Tuning a minibinder against a PAS domain protein

The target is a PAS domain-containing protein from Rhodospirillales, possibly just one domain of it: MLIPHGDFKVARIVKSDFMDIGDLDVPGLLKAHGYWDKVRAGRVGPPRREFRLEALPAEVIPCMAVVDFIGPPLDFYYRFFGTRMVEVAGQELTGRRYHADNISGYGFVNAEIFPIMIEQRRPICSRTQWVSVRGLDITTTTVRLPLSEDGETITGGVTANNFQTGHI

The starting binder has 65 residues: MSPEMEIVLKRLVKRLRRFLKRNFGVDISDEDLYRLIEEYAKKHGVGLMEGFHLYMEKKVNELRR

The two are predicted to dock like this:
């Protein structure tokens, strides 16, 4: 059963769209992208083992996730889910599969965006205005970075996020 | 809404359709479900992405009762 008991509540996406990475003005996300670009060394993405989270500033890591793509059909296994991600999402996903039938929460939307990154074979950047299940107004800016075990096939992804809440 | 984000929305509608079929036995096409969501968004004066999430919350709760 994929829906918990009691009334079903969802995070409500108010607005979401892609943005050029060149317009990205969040320093932590730019650092994550810059590190990724250095390590991939011209490949579509680095192998997961070469993308070392400890190389990034300590303030960025809590807002990151590392995901293996599994399937077919495409599904997701979280290798790392930062502590800020847990606070915002309301659940820990490290070591867990994000099931295709899970239709709630912000993570549901994220799972459908990774296919765009896979098709475009490059980083993608998005900005989303949403209301959490706790009623918080959040603006999330996300950069998604491909991982590739062989340098050609995209086999996973890294997200780095910035969360702005309330009247920020 | 960009063409890329519209693709994301269509994928979300397909996921909801599969969820409704599997969990509640609802038979509806992707196209008809999208149309219902468009109508719901218009009725509530919101954009399509917000309309999708509001529709999903309402519909799932109706079916669970």
């Amino acid at each position: 059963m994929l829906i918990p008991h009691g009334d079903f509540k969802v995070a409500r996406i108010v607005k979401s769209d892609f943005m050029d990475i060149g317009d990205l003005d969040v320093p932590g996300l730019l650092k994550a992208h810059g590190y990724w670009d250095k390590v991939r060394a011209g490949r579509v993405g680095p192998p997961r083992r070469e993308f070392r989270l400890e190389a990034l500033p300590a303030e960025v890591i809590p807002c990151m996730a590392v995901v293996d793509f599994i399937g077919p059909p495409l599904d997701f296994y979280y290798r790392f889910f930062g502590t800020r991600m847990v606070e915002v999402a309301g659940q820990e996903l490290t070591g867990r599969r994000y099931h295709a039938d899970n239709i709630s929460g912000y993570g549901f939307v994220n799972a459908e965006i990774f296919p765009i990154m896979i098709e475009q074979r490059r980083p993608i950047c998005s900005r989303t205005q949403w209301v959490s299940v706790r009623g918080l107004d959040i603006t999330t800016t996300t950069v998604r970075l491909p991982l590739s075990e062989d340098g050609e096939t995209i086999t996973g992804g890294v997200t780095a996020n910035n969360f702005q809440t309330g009247h920020i | 809404m960009s063409p890329e984000m519209e693709i994301v929305l269509k994928r979300l509608v397909k996921r909801l359709r599969r969820f409704l079929k599997r969990n509640f036995g609802v038979d509806i096409s992707d196209e008809d479900l999208y149309r219902l969501i468009e109508e719901y968004a218009k009725k509530h004066g919101v954009g399509l992405m917000e309309g999708f999430h509001l529709y999903m919350e309402k519909k799932v709760n109706e079916l669970r009762r």

The site combines a helical patch on the target (F108, V109, E112, I116), strand residues from R12 to F18, and loops around F8 and D101. The binder's first helix lies along the helical patch, while its third follows the target from I13 back toward the N-terminus.

Every structure and outcome here is a computed prediction, not a lab measurement. Each candidate makes one or two swaps in the incumbent, the best design so far, and is compared with it.

1. H53F changes a third-helix histidine that rests against target R12 and I13. With this swap, predicted affinity rises, and the candidate becomes the incumbent. The phenylalanine keeps both contacts and adds target F108 and V109, probably because a fully nonpolar ring better suits the greasy surface between strand and helix.

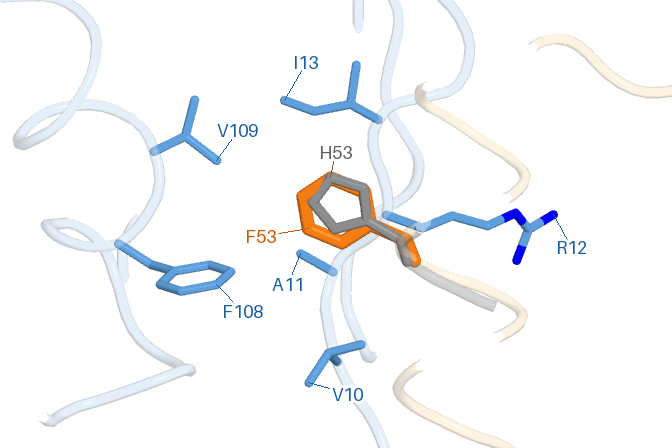
H53F near target R12, I13, F108 and V109, with the old side chain gray, the new one orange and target residues blue. Throughout, dashed lines are the polar contacts of just the one model drawn; a bond that most other predictions lack is treated as absent in the text.

2. L12M/F19Y alters the first helix, where L12 touches target F108, V109 and E112, and F19 touches target I3 and I103. The binder is predicted to be on par with the incumbent, which stays. Methionine keeps the leucine's partners, while tyrosine holds only target I103. Both swaps seem conservative enough to preserve the fit.

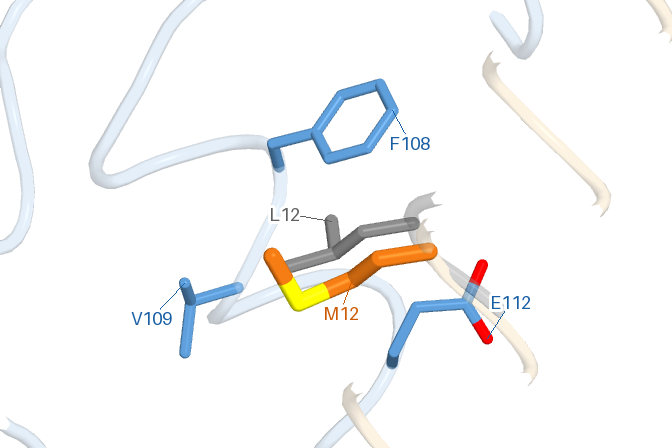
L12M beside target F108, V109 and E112.

3. E4F/E50Q replaces two glutamates. E4 lies against target F18 and I116, while E50 forms a salt bridge with target R12, touches V14 and shares a backbone hydrogen bond with I13. Modelled binding is badly impaired. F4 keeps the same neighbors, but Q50 retains only the backbone bond, and binder S2 loses its hydrogen bonds to target D17. The missing salt bridge is a plausible cause, though the swaps are not tested separately.

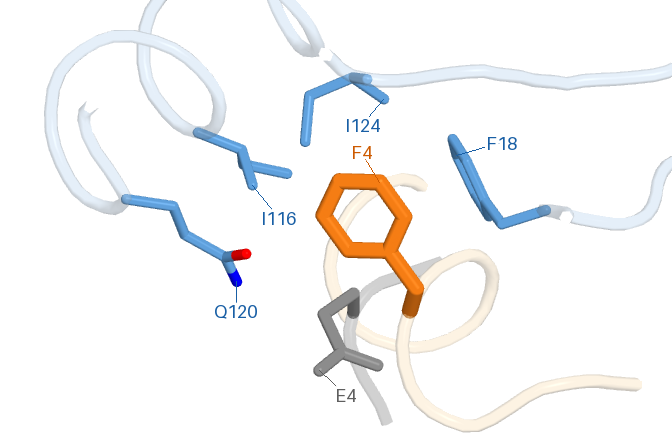
E4F with target F18, I116, Q120 and I124.

4. L12I/R15V changes two residues that sit on target F108. R15 also pairs with target E112, touches I103 and hydrogen-bonds to the A100 backbone. Should the binder carry both swaps, its affinity is expected to fall sharply. No reliable bound arrangement emerges, so the new contacts are unknown. Valine cannot make arginine's polar bonds, and two beta-branched residues may also weaken the helix.

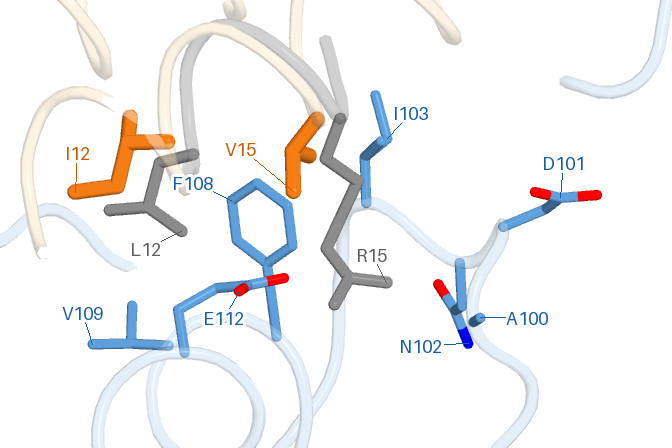
L12I/R15V laid onto the earlier design's pose, near target A100, F108, V109 and E112.

5. S2D/L12M changes the serine that hydrogen-bonds to target D17, along with the leucine on the helical patch. The prediction puts this binder level with the incumbent, so neither swap is kept. D2 sits near the like charge of target D17 but bonds to the backbone of target F18, effects that may cancel. M12 again matches the leucine's contacts.

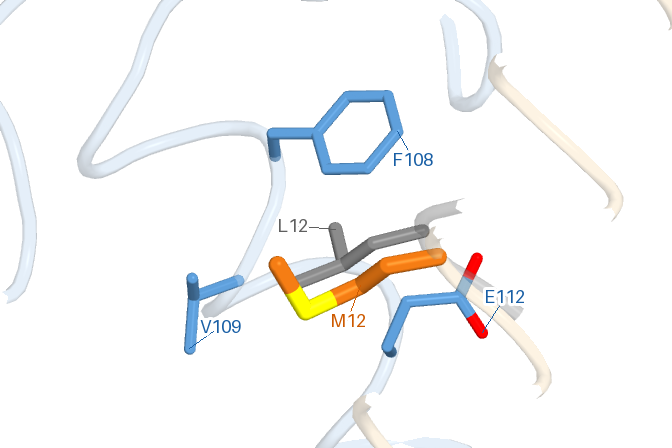
L12M against target F108, V109 and E112.

6. L12M/R15T revisits the leucine on target F108 and the arginine that links target A100 and E112. Predicted binding is essentially unchanged, and the incumbent stands. Threonine touches target D101 and F108 and hydrogen-bonds to E112. Arginine is therefore replaceable here. Since threonine is beta-branched too, candidate 4 more likely suffers from losing the polar contact or from its isoleucine.

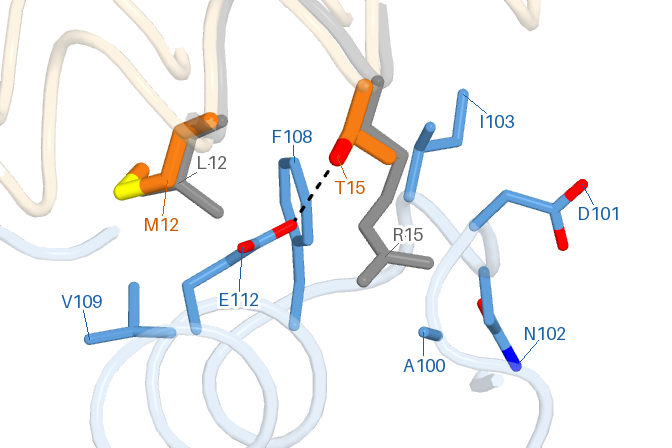
L12M/R15T with target D101, F108, V109 and E112.

7. E57W replaces a third-helix glutamate that lies against target F8 and K9 and hydrogen-bonds to the V10 backbone. With tryptophan here, computed affinity drops steeply, and the binder cannot be placed with confidence. This swap acts alone, so the position clearly matters. The large ring probably crowds the target loop, and it cannot accept a hydrogen bond as a carboxylate does.

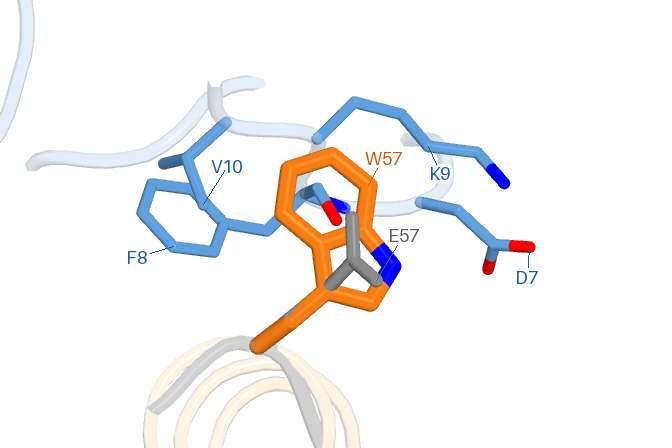
E57W laid onto the earlier design's pose, beside target D7, F8, K9 and V10.

8. R15W/F24W changes the arginine bonded to target A100 and E112, plus a phenylalanine with no lasting target contact in the incumbent. The binder is predicted to be far looser. There is no trustworthy complex to inspect. Bulk and lost polar bonds at position 15 could be responsible, or W24 could disturb the binder's own fold.

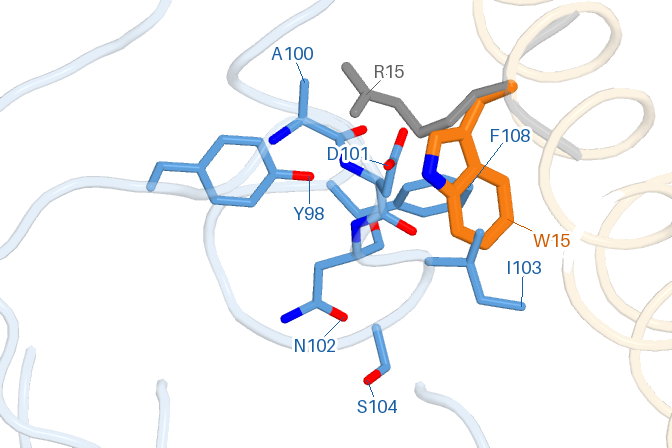
R15W laid onto the earlier design's pose, near target A100, D101, I103 and F108.

9. E4L/R64M edits both ends of the binder. E4 touches target F18 and I116, while R64 touches target I3 and H5 and bonds to the backbones of P4 and G6. Modelled binding is improved, and both swaps join the incumbent. L4 keeps the same partners, M64 rests on target P4, and binder V8 regains contact with target F18. Leucine plausibly suits those nonpolar neighbors better than a charge does, though either swap could supply the gain.

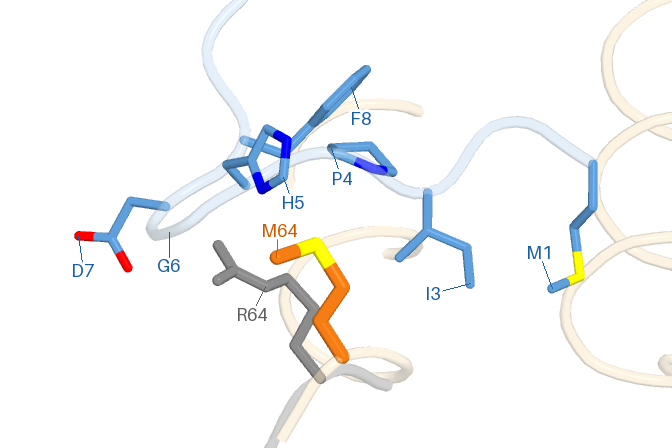
R64M beside target I3, P4, H5 and G6.

10. M1K/R11H changes a methionine that grazes target D17 and an arginine that touches target P115 and forms a salt bridge with E112. Should the binder carry this pair, its predicted affinity falls a long way. K1 finds no stable partner, H11 touches target E112 without a salt bridge, and binder S2 and M5 let go of target D17. A short, mostly neutral histidine is probably a poor match for this acidic stretch, although K1 may contribute.

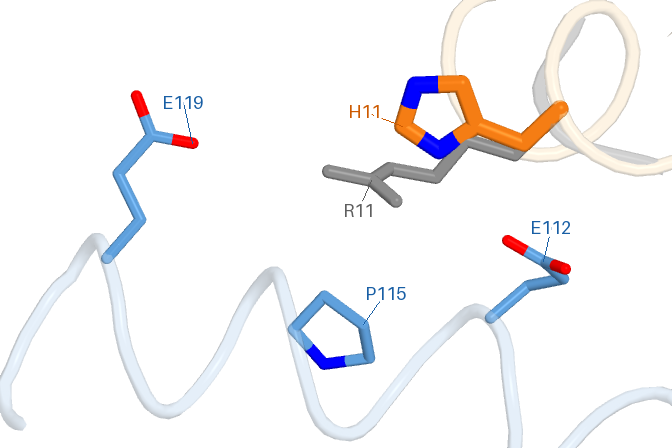
R11H with target E112, P115 and E119.

11. E50L/M64R replaces the glutamate paired with target R12 and returns the methionine on target P4 to arginine. The computed result is a much looser binder. L50 keeps the backbone bond to target I13 and still touches R12, but the salt bridge is gone. R64 only brushes target D7 and F8, without recovering its old bonds. Together with candidate 3, this suggests that position 50 needs its negative charge.

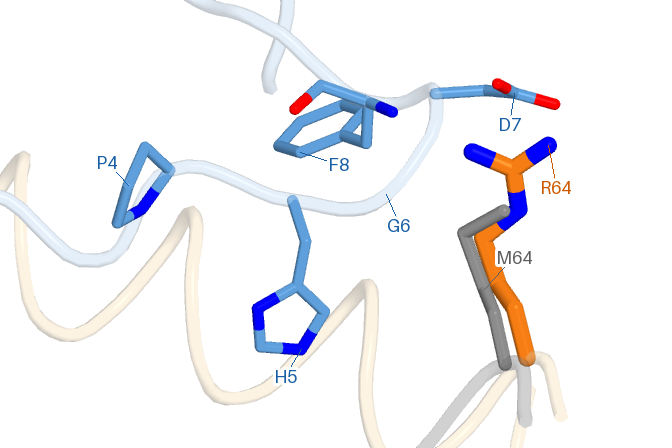
M64R near target P4, G6, D7 and F8.

12. M5Q/L54D puts polar residues in place of a methionine lying on target S16, D17 and F18 and a leucine lying on target R12. Predicted binding is impaired. Q5 bonds to the backbones of target V14 and S16, and D54 forms a salt bridge with target R12. However, binder L4 loses target I116 and binder V8 loses target F18. The new polar bonds apparently fail to repay the lost nonpolar packing.

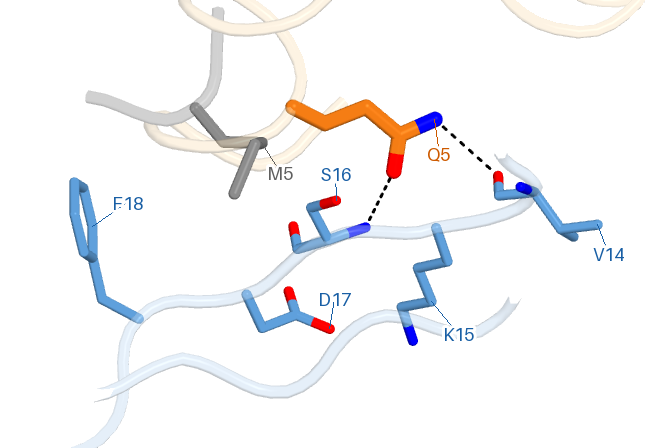
M5Q along target V14, K15, S16, D17 and F18.

13. F52L/L54E changes the third-helix residues that meet target F108 and R12, respectively. With these swaps, affinity is expected to fall. L52 scarcely reaches target F108, and E54 touches target R12 without forming a salt bridge. Thinner cover over F108 may be the cost, but this is also another setback with an acid at position 54.

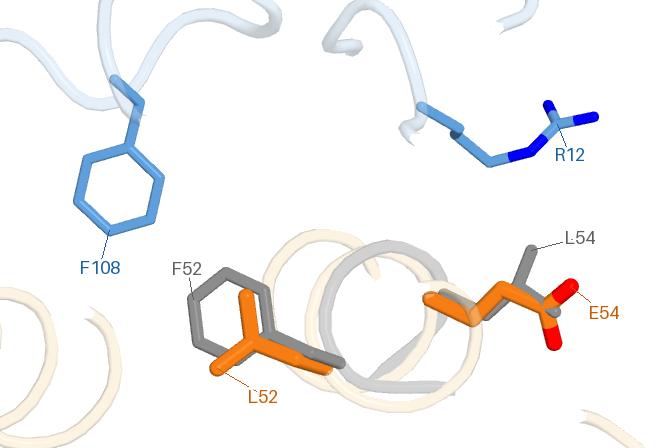
F52L/L54E with target R12 and F108.

14. V8W/M64L changes a valine nestled among target F18, E112, I113 and I116, and the methionine on target P4. This binder is predicted to be looser than the incumbent. W8 additionally reaches target I13, S16 and V109, and L64 moves to target I3. Meanwhile, binder S2 loses its bonds to target D17 and binder L4 leaves target I116. The big ring may gain its contacts by pushing the start of the helix out of place.

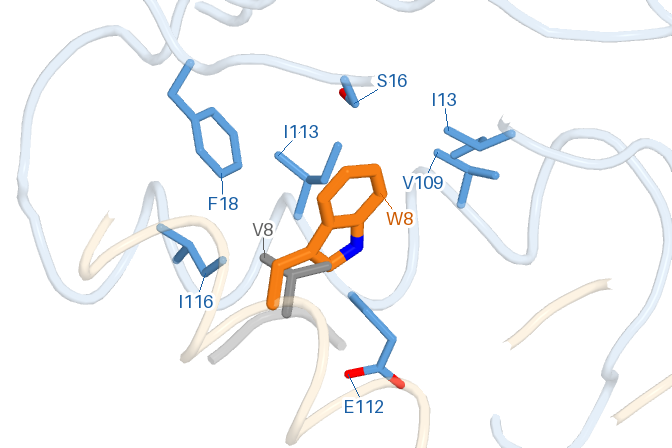
V8W among target I13, F18, V109, I113 and I116.

15. L54I exchanges the leucine against target R12 for its isomer. Modelled binding is about the same, and leucine stays. Isoleucine makes the same contact, which suggests that the exact shape of a nonpolar side chain matters little here.

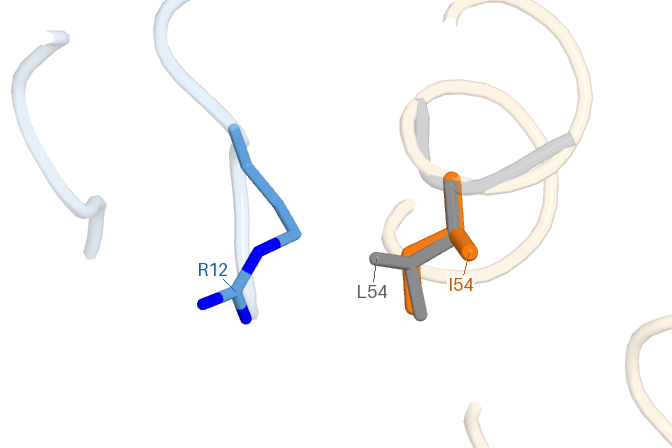
L54I beside target R12.

16. E6K/F19I changes a glutamate with no regular target partner and a phenylalanine that touches target I103. With both in place, predicted affinity rises, and the candidate becomes the incumbent. I19 now meets target D101 and F108. Binder R15 gains a salt bridge to target D101, while binder R11 shifts its salt bridge from target E112 to E119. The smaller residue may let the helix settle against the loop. K6 still has no steady partner, so contacts cannot explain any part it plays.

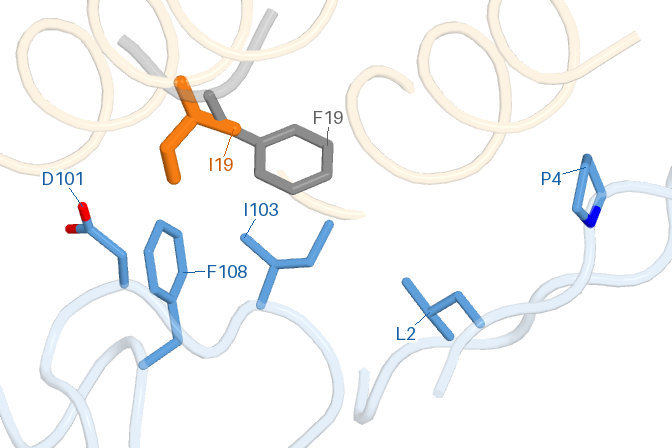
F19I near target D101, I103 and F108.

The best design overall carries E4L/E6K/F19I/H53F/R64M: MSPLMKIVLKRLVKRLRRILKRNFGVDISDEDLYRLIEEYAKKHGVGLMEGFFLYMEKKVNELMR

It is predicted to bind far better than the starting design, and its interface is modelled with confidence.

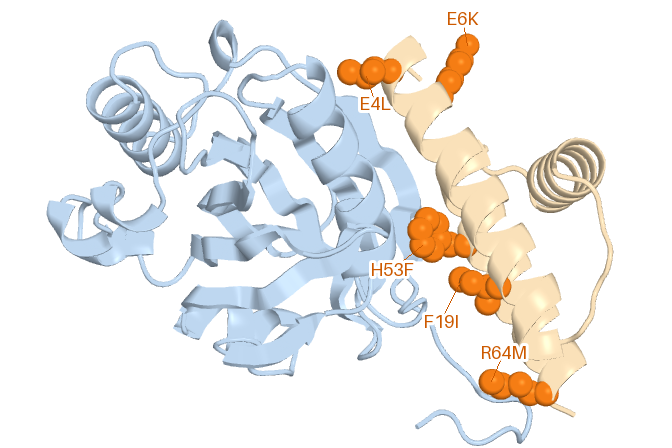
The final complex, with the target pale blue, the binder pale orange and side chains that differ from the start as orange spheres.

Against this target, the predictions favor a nonpolar center. Binder F53, the only improvement traced to a single swap, links target I13 to F108 and V109. Leucine or methionine at binder position 12 and phenylalanine at 52 also cover target F108. Modest nonpolar side chains at 4, 5 and 8 suit the surface around target F18 and I116, and leucine or isoleucine serves at 54. Binder I19 and M64 belong to favored pairs, though their individual worth is unknown.

Around that center, the predictions favor glutamate at binder position 50 for target R12, glutamate at 57 for the target V10 backbone, and arginine at 11 for target E112 or E119. Position 15 appears to need a polar partner for target E112, either arginine or threonine. Candidates fare worse with tryptophan at 8, 15 or 57, a neutral residue at 50, or an acid at 54, although only E57W is tested alone. Extra contacts seem to help little when they displace packing that is already in place.